Substitutions in a minibinder against a bacterial 2Fe-2S domain

The binder covers a surface formed by a cysteine-rich loop and a neighbouring helix that bears both acidic and hydrophobic side chains. This surface belongs to a bacterial 2Fe-2S iron-sulfur cluster binding domain-containing protein, and the 65-residue binder meets it with a helix and several strands. All structures and outcomes here are computed predictions, plausible but unverified by measurement.

Target: MLVVFKDVGLEVEATGGENLLELARRAGAPTGSHCGGVCACSKCHVYVTADPGVVTVMQDDERDMLDLAARELRDDSRLSCQTRVVGDGRCEVRISEESFRAYLDDHHEDRGRLVALWRRSR

Starting design: QKKRYRAEIKLYLIDKEGKPAYFLPSIDFTEEEREERIEKLIERLLDIAKKNGLFPIKIEIFFKQ

Each mutant is made from, and compared with, the best design so far, called the incumbent. Residues belong to the binder unless assigned to the target.

(1) L24V and R37I alter a loop leucine resting on target H34 and a helix arginine hydrogen-bonded to the backbone of target D67 and L68. With both, the complex is predicted to be less stable. No reliable binding pose emerges. Isoleucine cannot make the arginine's hydrogen bonds, which may contribute.

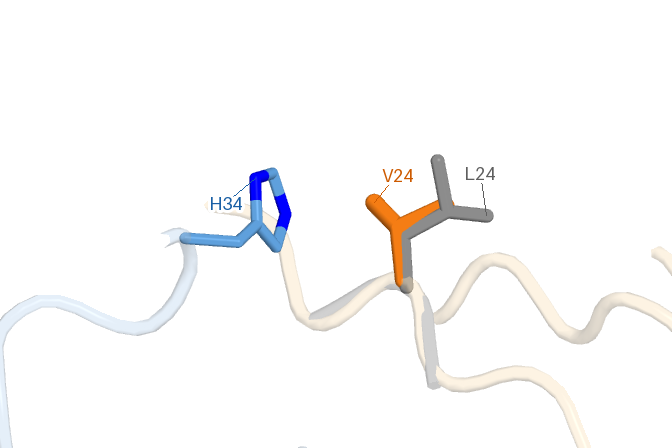
L24V near target H34, overlaid on the incumbent's pose, with the old side chain gray, the new one orange and the target blue. The close-ups each come from a single predicted structure, whose polar contacts are dashed; only those that persist from model to model count as bonds in the text.

(2) P25E, D28L, L41V and N52E replace residues that respectively touch target C41, graze target L68 and R71, lie against target M65 and L68, and meet target V38. With these applied, binding is presumably reduced. The binder's placement becomes uncertain, so no single substitution can be blamed.

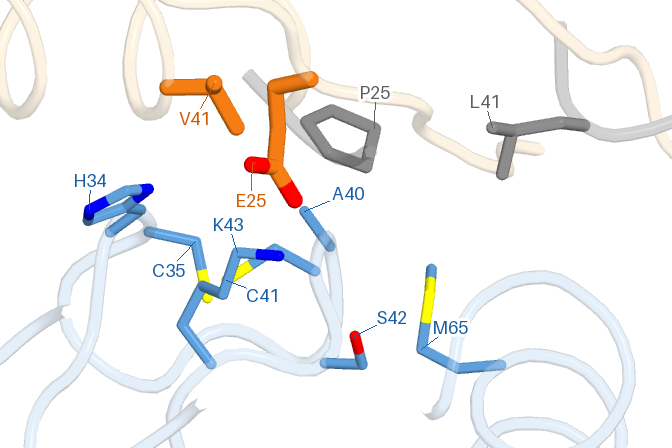
P25E and L41V near target A40, C41 and M65.

(3) Y22F and L24A change residues beside target H34, D28E one that grazes target L68 and R71, and L41Y the leucine against target M65 and L68. The prediction is that binding deteriorates. Tyrosine may be too bulky at position 41, but there is no dependable pose to confirm it.

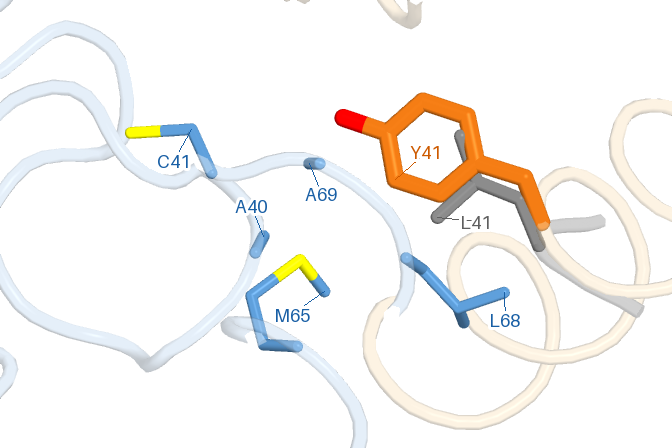
L41Y near target A40, M65 and L68.

(4) F23Y, S26R and R37K alter a strand phenylalanine on target V38 and A40, a serine hydrogen-bonded to target K43, and the backbone-binding arginine. Carrying them, the binder is expected to be impaired in binding. Its position is unresolved; repulsion between R26 and target K43 is one possible cause.

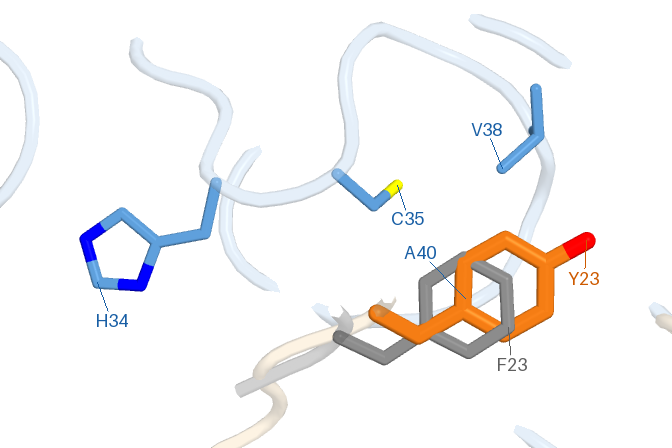
F23Y near target H34, V38 and A40.

(5) Y22H, P25F, R37A and L41I affect a faint contact with target H34, packing against target C41, the hydrogen bonds to target D67 and L68, and packing against target M65 and L68. Judged against the incumbent, this mutant's predicted hold is looser. No clear pose explains why, and the starting design stays.

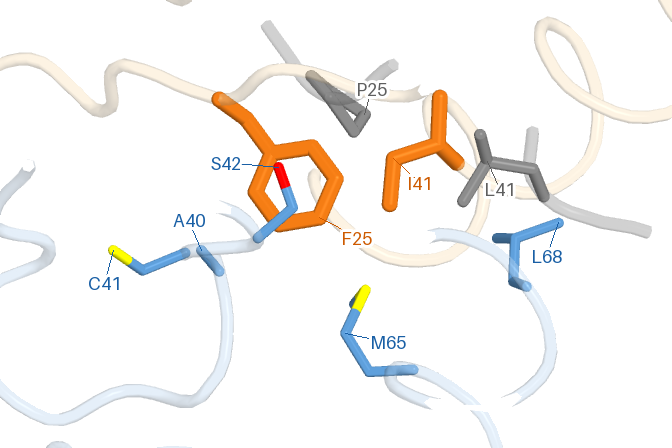
P25F and L41I near target C41, M65 and L68.

(6) R44H replaces a helix arginine that forms salt bridges with target D61 and D64. Once the binder acquires it, the complex is predicted to be more stable, and R44H is carried forward. H44 hydrogen-bonds to the backbone of target C39 and nestles against target D61, M65 and L68, while packing by L41 and I48 shifts. A compact ring engaging both the target's loop and its helix appears to be worth more than the salt bridges.

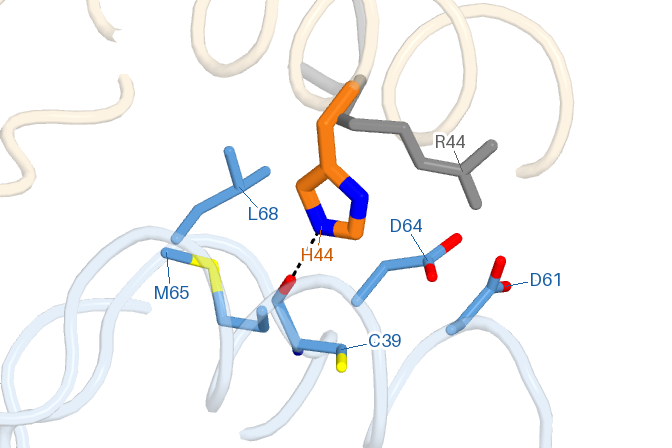
R44H among target C39, D61, D64, M65 and L68.

(7) E8M, A21F and L54Y change residues without lasting target contacts, and S26E changes a serine that now only brushes target K43 and A69. With these applied, binding is presumably enhanced, and all four are kept. E26 forms a salt bridge with target K43, and Y54 grazes target V38. The charge pair is a plausible cause, though it is not tested alone.

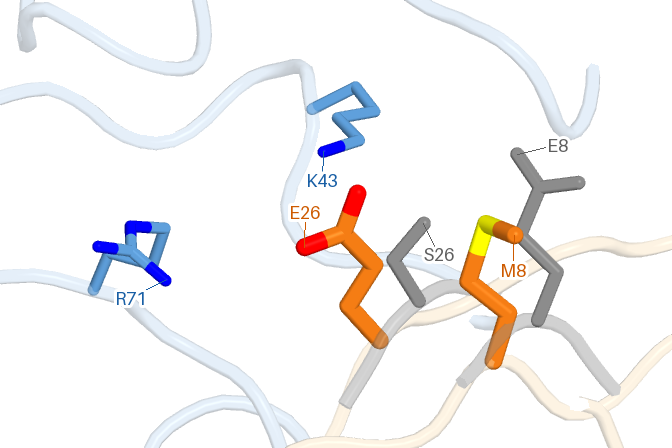
S26E and E8M, shown with target K43 and R71.

(8) I48V shortens a helix residue lying on target V38 and D61, while F55I alters a strand residue with no persistent contact. Predicted binding holds roughly steady, and neither is adopted. V48 retains only target V38. Target D61 loses both its salt bridge with K51 and its unfavorable proximity to D47, changes that may offset each other.

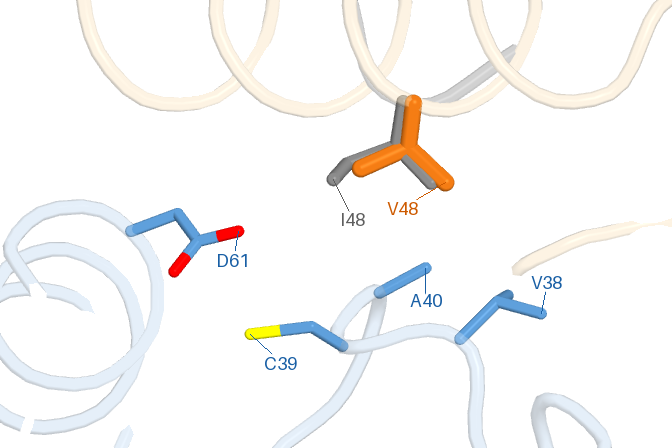
I48V near target V38, C39, A40 and D61.

(9) H44R reverts the histidine that bonds to the backbone of target C39 and touches target D61 and M65. Carrying it, the binder is modelled as impaired relative to the incumbent. Arginine regains the salt bridges with target D61 and D64, supporting the inference that close fit and a backbone hydrogen bond matter more here than complementary charge.

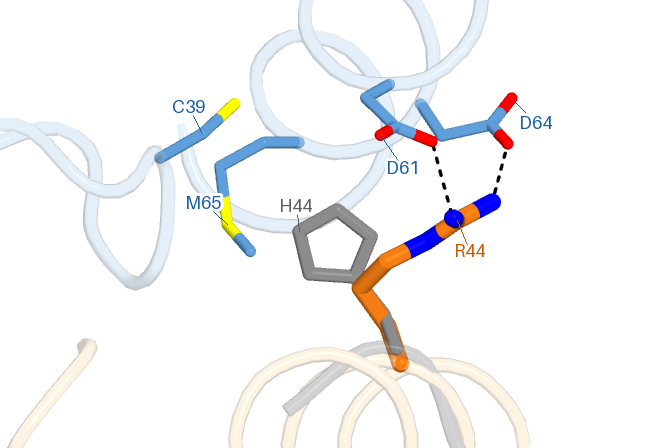
H44R among target C39, D61, D64 and M65.

(10) P25M replaces a loop proline lightly touching target A40, C41 and M65, and L41M the leucine against target M65 and L68. The computed hold is far looser than the incumbent's. M25 packs more fully against those neighbours and M41 keeps the leucine's partners, but R6 no longer rests on target R71, nor I27 on target L68. The flexible methionines may disturb how the strands are seated.

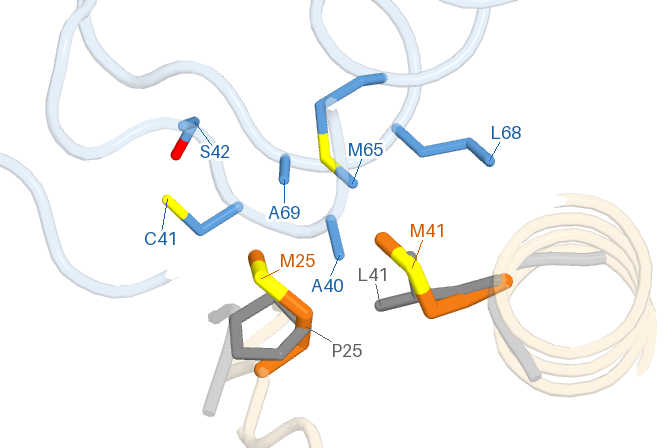
P25M and L41M near target A40, C41, M65 and L68.

(11) E26K, R37N, K40I and I48A alter, respectively, the salt bridge to target K43, the hydrogen bonds to target D67 and L68, a contact with target L68, and packing against target V38 and D61. With all four, the complex is expected to be much less stable. No trustworthy pose remains; charge reversal and shortened side chains could both contribute.

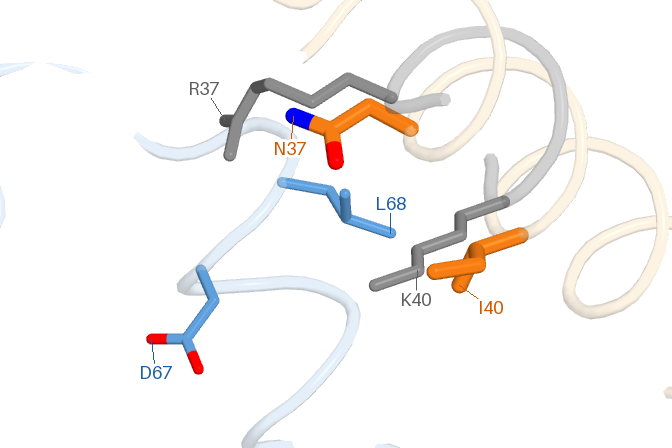
R37N and K40I near target D67 and L68.

(12) L24K changes a loop leucine that now lacks a stable contact, and I27T a strand isoleucine resting on target L68. With the pair applied, binding is presumably enhanced, and both enter the incumbent. K24 lies against target H34, and T27 hydrogen-bonds to the backbone of target L68, although K40 loses its packing there. Either new contact could account for the gain.

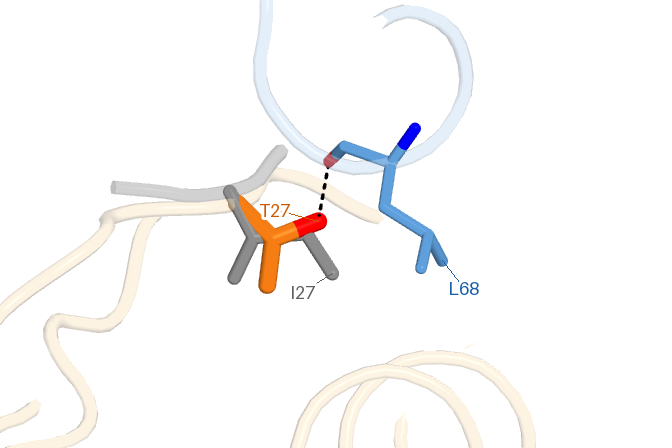
I27T beside target L68.

(13) R37Q, K40S and L45V shorten helix residues that respectively bond to the backbone of target D67 and L68, skim target L68, and cover target A40. The modelled result is that binding deteriorates. Q37 keeps only the bond to target L68, while S40 and V45 retain their partners. Glutamine's shorter reach may be responsible.

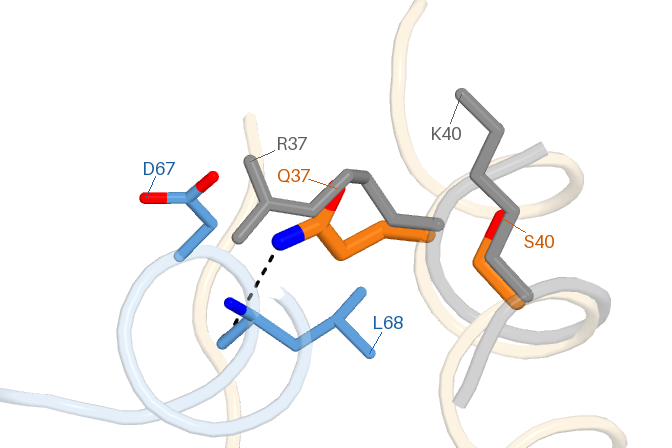
R37Q and K40S near target D67 and L68.

(14) I48V, now alone, trims the isoleucine on target V38 and D61. Carrying it, the binder is essentially unchanged in predicted binding, and the incumbent stands. Contacts shift as in mutant 8, suggesting that valine preserves enough hydrophobic contact with target V38.

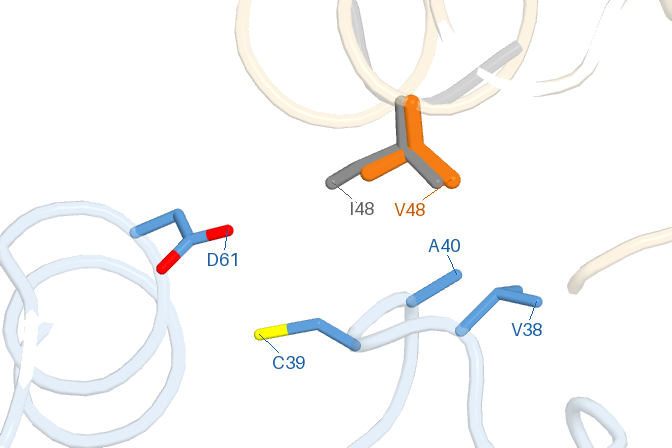
I48V beside target V38 and D61.

(15) P25K replaces the proline that skirts target A40, C41 and M65. Judged against the incumbent, the mutant's predicted hold is far looser. It cannot be placed reliably. Proline may fix the loop's shape, or the site may poorly accommodate a longer side chain; both ideas fit the earlier glutamate, phenylalanine and methionine mutants.

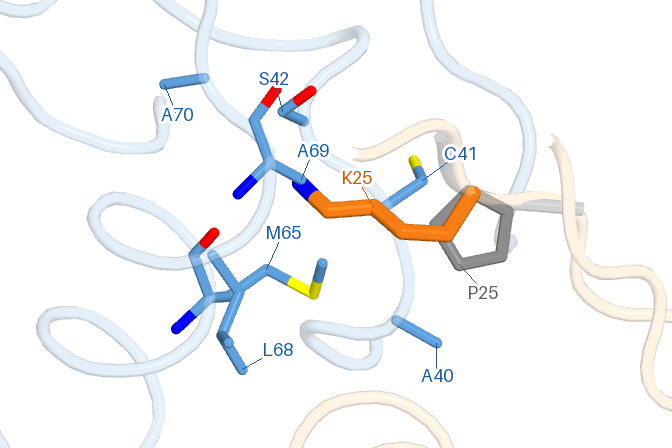
P25K overlaid on the incumbent's pose, near target A40, C41 and M65.

(16) L45Q puts an amide in place of the helix leucine covering target A40. Assuming the binder acquires it, the modelled complex is about as stable as before, and L45 is retained. Q45 still touches target A40 and adds a hydrogen bond to its backbone, perhaps repaying the cost of burying a polar group.

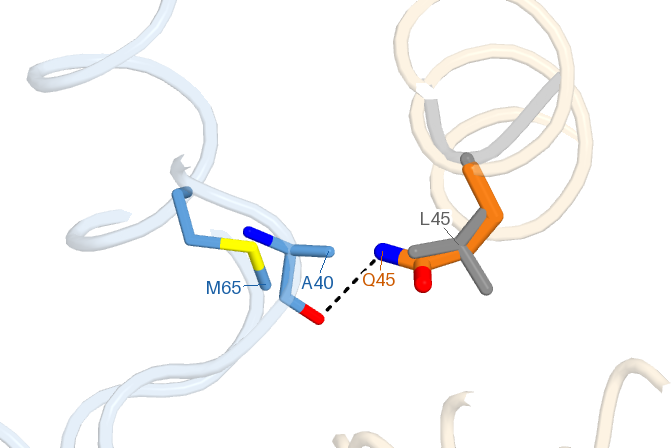
L45Q near target A40 and M65.

(17) E26K, R37H and I48T replace a glutamate now grazing target L68, A69 and R71, the arginine bonded to target D67 and L68, and the isoleucine on target V38 and D61. With these applied, binding is presumably much reduced. H37 lies against target L68 without the hydrogen bonds, K26 no longer reaches target R71, and T48 keeps only target V38. Lost bonds and positive charge near a basic patch are plausible causes.

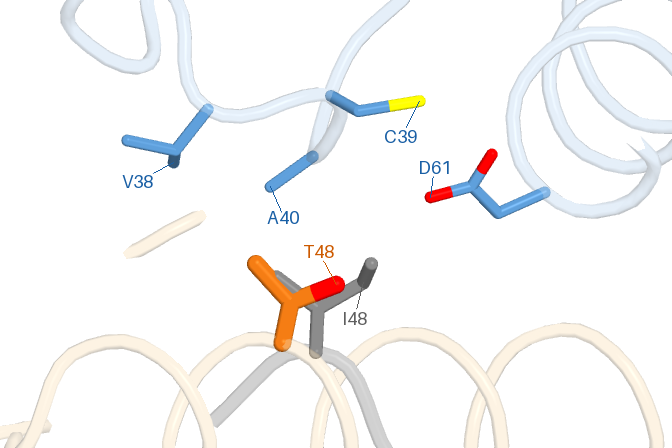
I48T near target V38, C39, A40 and D61.

(18) E17K and Y22A change residues without persistent contacts, and D47S replaces a helix aspartate close to target D61. The prediction is that binding improves, and all three are kept. None of the new side chains makes a steady contact, and K24 leaves target H34. Relief of repulsion from target D61 is a likely explanation, though D47S is not isolated.

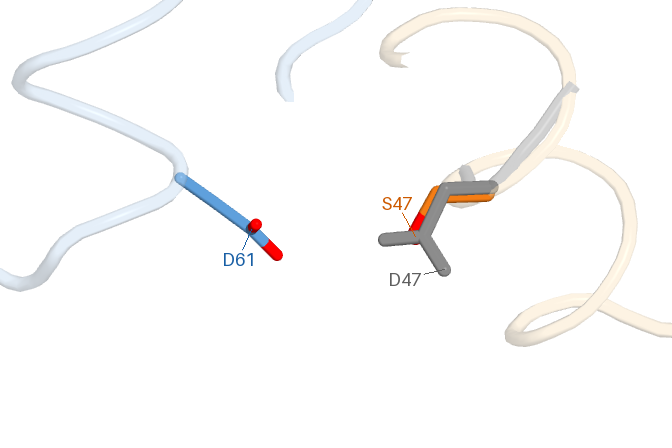
D47S near target D61.

Mutant 18 is the best design overall and is predicted to bind far better than the start, with a confidently modelled interface. It carries E8M, E17K, A21F, Y22A, L24K, S26E, I27T, R44H, D47S and L54Y.

Final design: QKKRYRAMIKLYLIDKKGKPFAFKPETDFTEEEREERIEKLIEHLLSIAKKNGYFPIKIEIFFKQ

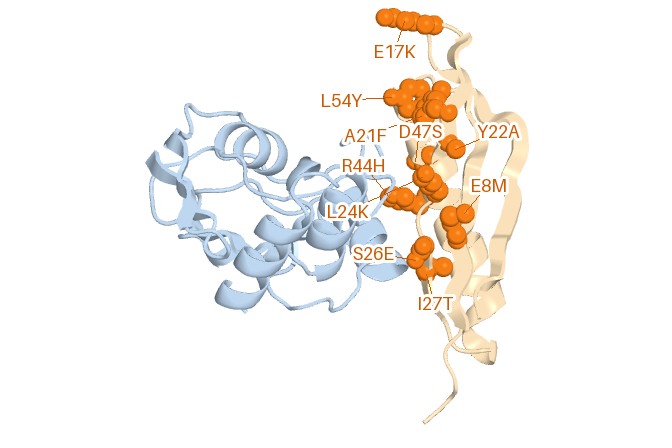
The final complex, with the target pale blue, the binder pale orange and side chains that differ from the start as orange spheres.

The predictions favor a binder that engages the target's loop and helix together. Histidine is preferred to arginine at position 44, where it bonds to the backbone of target C39. F23, L45, I48 and N52 cover the patch around target V38 and A40, with valine tolerated at 48 and glutamine at 45. L41 and R37 rest on target L68, whose backbone hydrogen-bonds with the small polar T27. Every mutant replacing L41 or R37 fares worse, although neither is changed alone.

The favored charge pattern is an acid at 26, which pairs with target K43 or, in the final design, target R71, together with K51 and a neutral residue at 47 near target D61. The predictions argue against replacing P25 and, less directly, against a positive charge at 26 or a shorter side chain at 37.